Scientist: The target is a DUF4937 domain-containing protein from Bacillaceae: MIIKKVICHVKDGMDQTFSTGQERWADLRECKGFIAQYGGWSKDNVANIIAFWNDYQSYDNFNNLDHDLIYKRTNQKESIESINVRVEDINVRDSMYGIFINLQQSG

The starting design is a 90-residue minibinder: MTKKEKFDLLEEALDKGFKEKDPKEREKALEKFIKIAEEFGVLAIGYLSLDFIIEQLDKNDPKYKTFKKILKKLKKKLMKVYEKEEKENQ

A model of the two together, with the target as the first chain:
Amino acid sequence: MIIKKVICHVKDGMDQTFSTGQERWADLRECKGFIAQYGGWSKDNVANIIAFWNDYQSYDNFNNLDHDLIYKRTNQKESIESINVRVEDINVRDSMYGIFINLQQSG
Amino acid sequence: MTKKEKFDLLEEALDKGFKEKDPKEREKALEKFIKIAEEFGVLAIGYLSLDFIIEQLDKNDPKYKTFKKILKKLKKKLMKVYEKEEKENQ
């Protein structure tokens, strides 16, 4: 499973513009291999987005074919001061096992 | 219920948790997030999403304590699912 993590620093006073742009990514949910995407604000101007894909091929196809078309339709580029993108390939079963080990360390 | 509708419900509950200023109502919204994630069999996705968001929070943020509490509850539920799957794979 592919996890895409995005940390976006939004320009002062442009959080609503950024949030409205996020609604344009709804087409993402129709892409083959897309699982889910969630977002939240950690600070007034710091948006955090995490997305889940079945496999690297599905993510790569989206990234090469659909991403720029969707991004072009948004006004997010003008609202963004900086962006950090991290992509991880994880085995879902190993990820669940890793979470279990961490919980046992606390107990 | 469609895949889209399930994700919309999860997103709505998480968003309410972020926007809610009353700690009790914030906890209620995030408890609903857990219930929805559990009902739809997506507890692992719920946990990874919330864990990522908490990682970015300032420890002094009023939301931090509530989100950490909810993450701990998600962990416990996820452990039960993992233990069940281990038995099925033996």

Where do they meet?

Colleague: Binder helices 1 and 3 lie against target strands carrying I7, Y38 and F52, while helix 4 meets a helical patch around target F100. All structures and binding effects here are computed, not measured.

Scientist: Does the binder's F52→Q variant bind less well than the start?

Colleague: Yes, it is predicted to bind less well. Binder F52, in helix 3, rests against target K5, I7, N48, I49 and I50. Glutamine gives no reliable pose, perhaps because a small polar group cannot replace that broad ring.

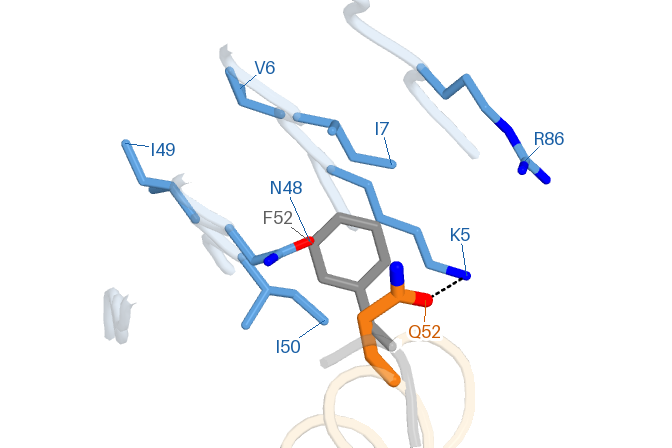
F52→Q, with the old side chain gray, the new one orange, and target residues including K5, I7 and I50 blue. Dashes in these pictures mark polar contacts in a single prediction; only those that persist from model to model count as bonds in the text.

Scientist: Would F7→M hurt the binder's grip?

Colleague: No, predicted binding holds steady. In helix 1, F7 touches target I35 and A36. Methionine keeps only A36, while binder L78 picks up target M96. Ties aren't carried forward, so the start remains the running best.

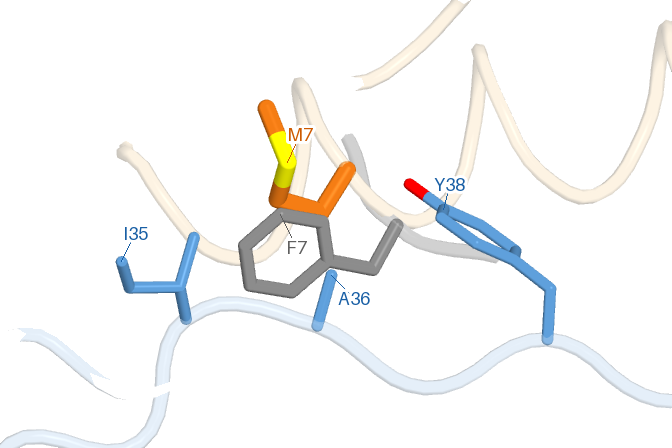
F7→M beside target I35, A36 and Y38.

Scientist: Which way does M79→I shift affinity?

Colleague: Neither way, by prediction. This helix 4 position keeps target F100 and adds L103, and binder E85 forms a salt bridge with target R93. The extra contacts bring no evident benefit.

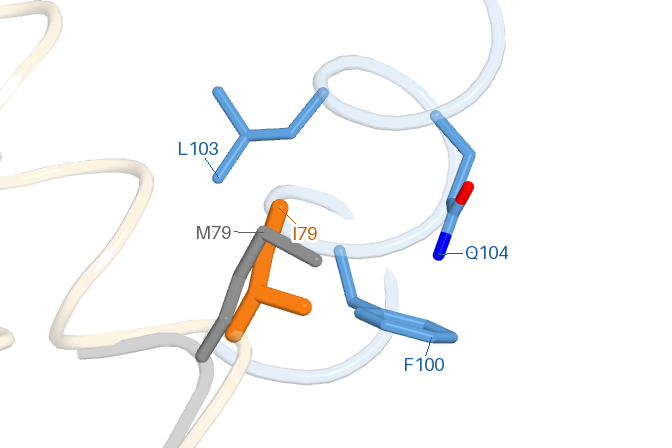
M79→I beside target F100, L103 and Q104.

Scientist: F7→E with Y82→L: keep or toss?

Colleague: Either, as modelled binding is about the same. Position 7 trades nonpolar packing for a salt bridge with target R29. Position 82, in helix 4, moves from target Y97 and F100 to R93 and M96. The effects could be small or could cancel.

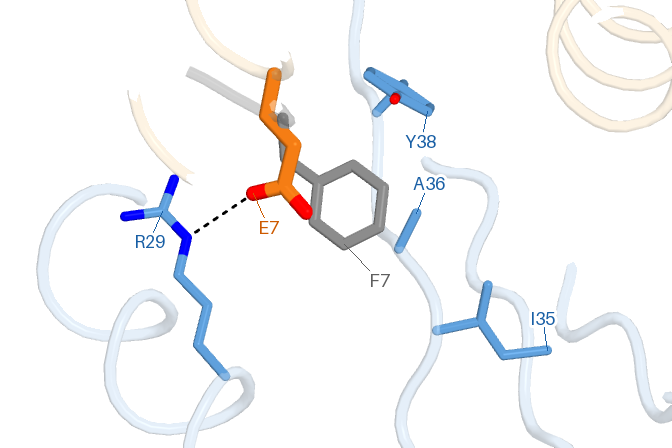
F7→E beside target R29, I35 and A36.

Scientist: Do you think I45→F pushes affinity up or down?

Colleague: Down, the prediction says. I45, in helix 3, sits against the target's F52, and the variant cannot be placed with confidence. A ring may be too bulky here.

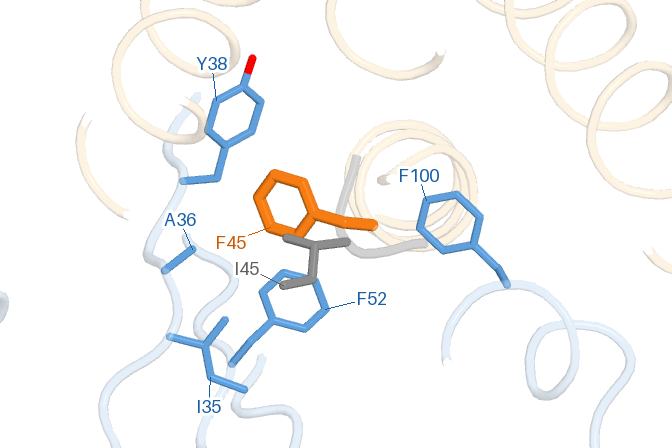
I45→F beside target I35, Y38 and F52.

Scientist: Does F18→Q bind less well than the running best?

Colleague: No, it is predicted to bind better, and it is carried forward. F18, in helix 1, lies over target G40 and W41, whereas glutamine hydrogen-bonds to the backbone of target G39. That stretch of strand seems to prefer a polar partner.

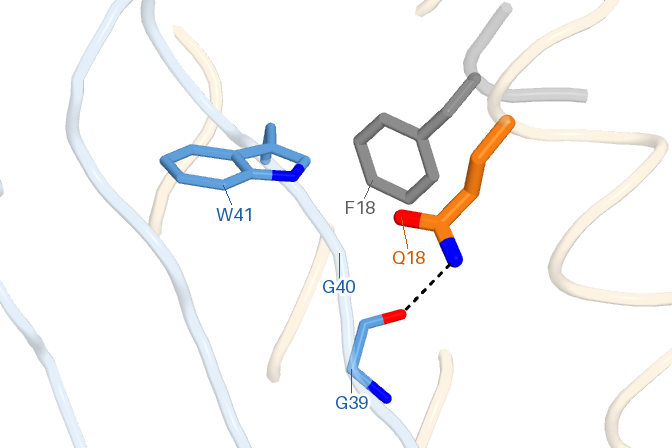
F18→Q beside target G39, G40 and W41.

Scientist: Would D8→Y with E11→G hurt the grip?

Colleague: No, the pair improves predicted binding and joins the running best. Both helix 1 acids give up salt bridges with target R29. Y8 leans on that arginine instead, and G11 only grazes target Y38, where E11 had packed. Binder F7 gains a backbone hydrogen bond to Y38, and binder K4 no longer sits near R29's like charge. This round alone cannot divide the credit.

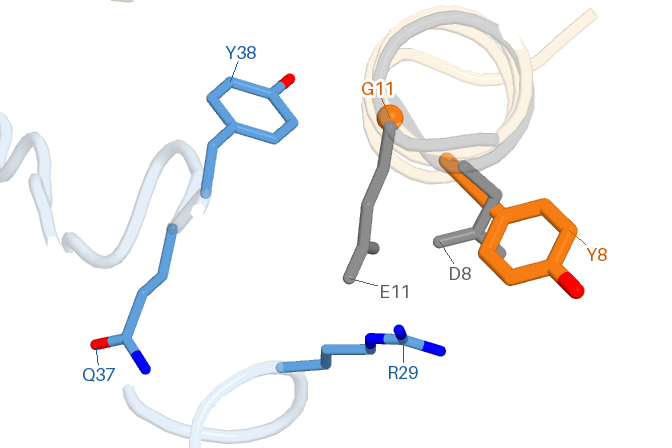
D8→Y and E11→G beside target R29, Q37 and Y38.

Scientist: Predict the direction for L48→Y.

Colleague: Downward, with a large drop in expected affinity. L48, in helix 3, nestles against target F52 and M96. With tyrosine no dependable pose emerges, suggesting that the space cannot take a larger ring with a polar tip.

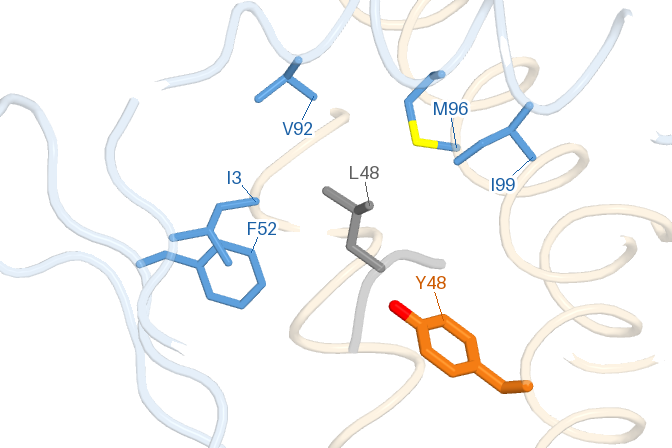
L48→Y laid onto the earlier design's pose, beside target F52, M96 and I99.

Scientist: Y8→D: keep or toss?

Colleague: Either; predicted binding hardly changes, so Y8 stays. Aspartate restores the salt bridge with target R29 in place of packing. Since undoing that mutation costs nothing apparent, the pair's gain probably comes from E11→G, which may let helix 1 settle closer to target Y38.

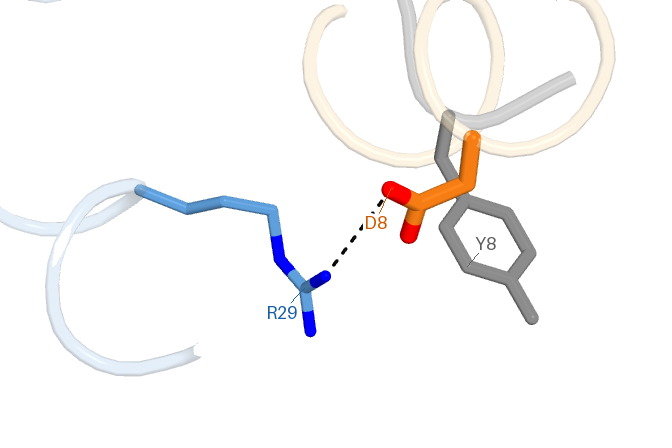
Y8→D beside target R29.

Scientist: What's your view of L14→P, up or down?

Colleague: Far down, as modelled. L14 rests on target Y38, but proline merely brushes G39 and the pose shifts. Binder F33 and S49 now reach Y38, while binder F7 loses its hydrogen bond and binder F52 and Q56 leave target I7. Proline probably distorts helix 1 besides removing a nonpolar contact.

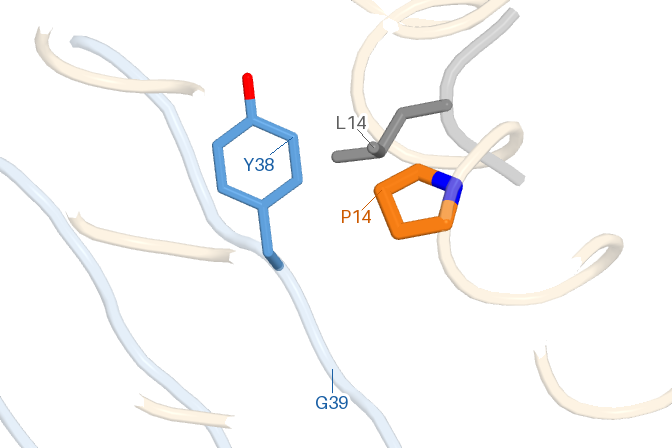
L14→P beside target Y38 and G39.

Scientist: Does I45→Q bind less well than the running best?

Colleague: Yes, far less well in the prediction. Glutamine still touches target F52. Elsewhere, binder L48 loses target M96, and binder Y82 and E85 lose target R93, though Y82 gains Y97. Taken with I45→F, this suggests the position needs a side chain both nonpolar and compact.

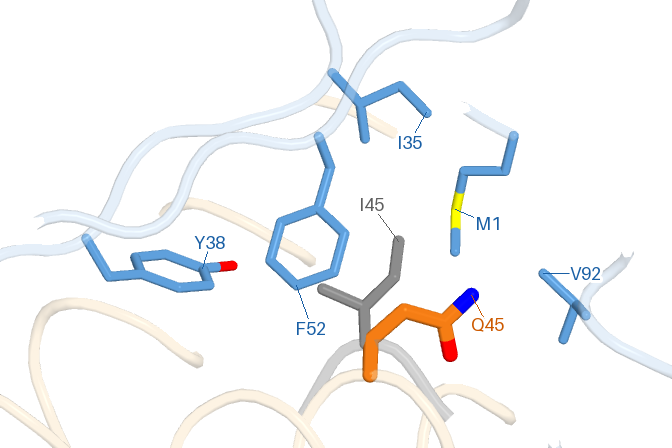
I45→Q beside target I35, Y38 and F52.

Scientist: Would M79→F weaken the hold?

Colleague: No, binding is expected to stay level. The ring keeps target F100 and adds L103 and Q104, while binder L48 and Y82 lose target M96 and R93, respectively. Gains and losses may balance.

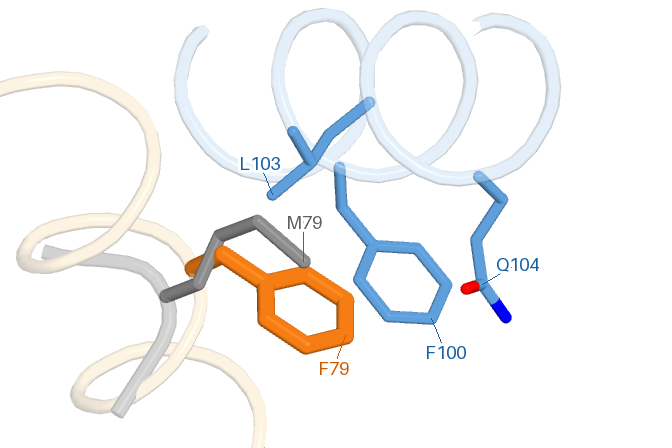
M79→F beside target F100, L103 and Q104.

Scientist: Which way does D15→P move affinity?

Colleague: Downward, by prediction. Neither residue makes lasting contact with the target, yet binder F7's hydrogen bond disappears, as does the packing of L48 on target M96 and Y82 on target R93. Proline lacks the backbone hydrogen a helix relies on, so it probably unsettles helix 1.

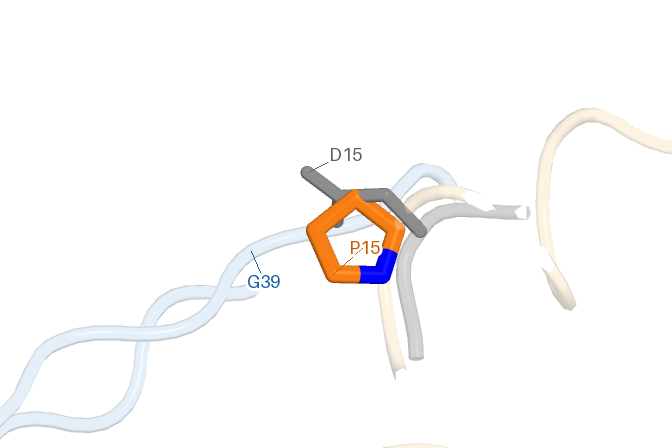
D15→P near target G39.

Scientist: K75→L: keep or toss?

Colleague: Keep; computed binding improves, making this the running best. K75, in helix 4, touches target F100 and L103, and leucine retains only F100. However, binder A44 and M79 gain target M96 and binder Y82 gains target Y97, while binder L57 leaves target S42. An uncharged side chain may seat the helix better on this oily patch.

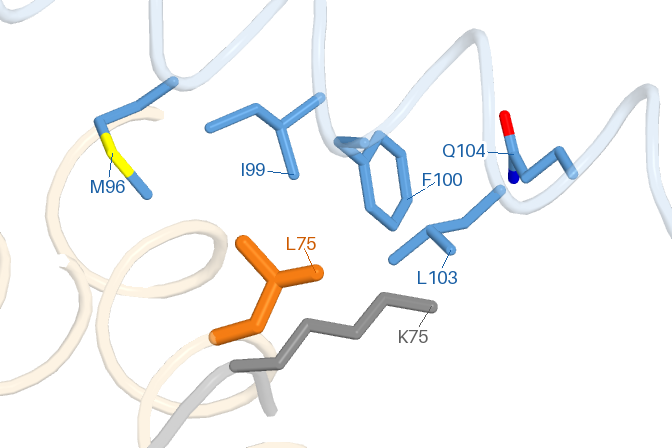
K75→L beside target M96, F100 and L103.

Scientist: Would you say Q56→G with M79→L pushes affinity up or down?

Colleague: Neither, it seems from the prediction. Q56, in helix 3, lies against target I7 and N48, whereas glycine just skims S42 and N48. Position 79 keeps target F100 but drops M96 and Y97. Binder A44, L48 and Y82 also lose M96, but binder F40 reaches target R93, M96 and F100, possibly compensating.

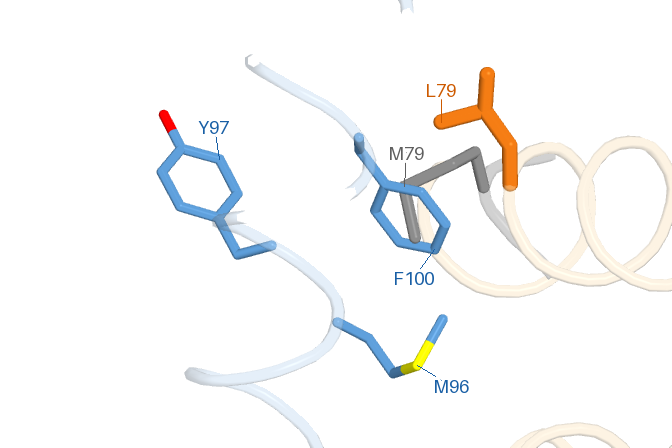
M79→L beside target M96, Y97 and F100.

Scientist: Does F52→L with Y82→D bind less well than the running best?

Colleague: Yes, predicted binding is far weaker, with no trustworthy pose. The binder loses one ring from the strand patch around target I7 and I50, and another from target R93, M96 and Y97. The F52→Q round makes position 52 a suspect, but neither mutation is isolated.

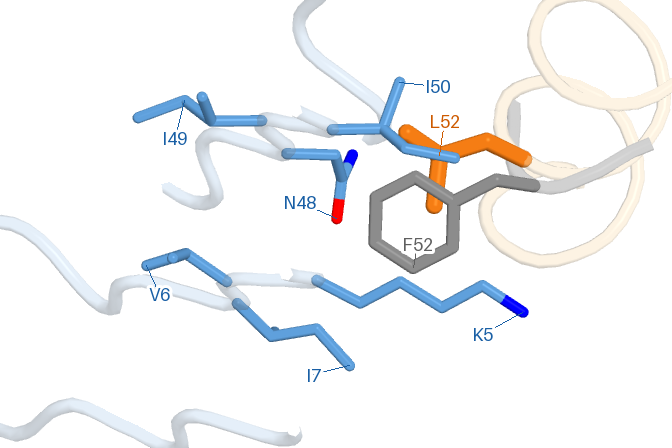
F52→L laid onto the earlier design's pose, beside target K5, I7 and I50.

Scientist: Would L14→M with E55→K hurt the grip?

Colleague: No, modelled binding holds steady. Methionine covers target Y38 as leucine does. In helix 3, K55 gives up E55's salt bridge with target R86, and A44 loses target M96. That bridge looks dispensable, at least in this pairing.

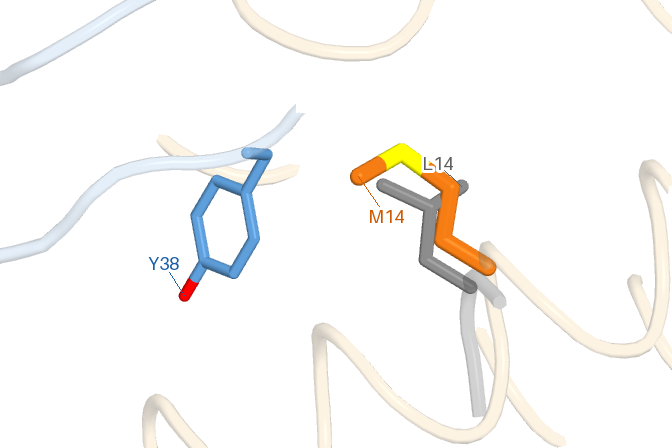
L14→M beside target Y38.

Scientist: Which design ranks best overall?

Colleague: The one carrying D8→Y, E11→G, F18→Q and K75→L, predicted to bind far better than the start, with a confidently modelled interface: MTKKEKFYLLGEALDKGQKEKDPKEREKALEKFIKIAEEFGVLAIGYLSLDFIIEQLDKNDPKYKTFKKILKKLLKKLMKVYEKEEKENQ

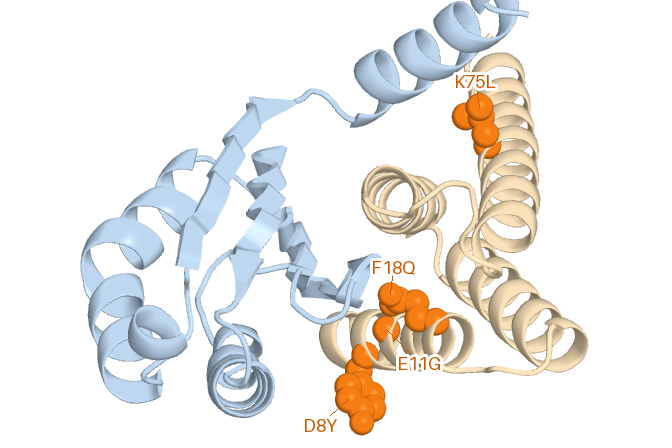
The final complex, with the target pale blue, the binder pale orange, and side chains that differ from the start as orange spheres.

Scientist: So what does this target want from a binder?

Colleague: The predictions favor a closely fitted nonpolar core on helix 3: compact I45 and L48 against target F52, and the binder's own aromatic F52 over target I7 and I50. On helix 1 they favor tiny glycine at 11, leucine or methionine at 14 against target Y38, and glutamine at 18 to hydrogen-bond with the target backbone. On helix 4, they prefer leucine to lysine at 75, beside target F100.

Binder positions 7, 8 and 79 appear tolerant, and the salt bridges given up at 8, 11 and 55 seem unnecessary. The predictions argue against rings at 45 or 48, polar replacements at 45 or 52, and proline within helix 1.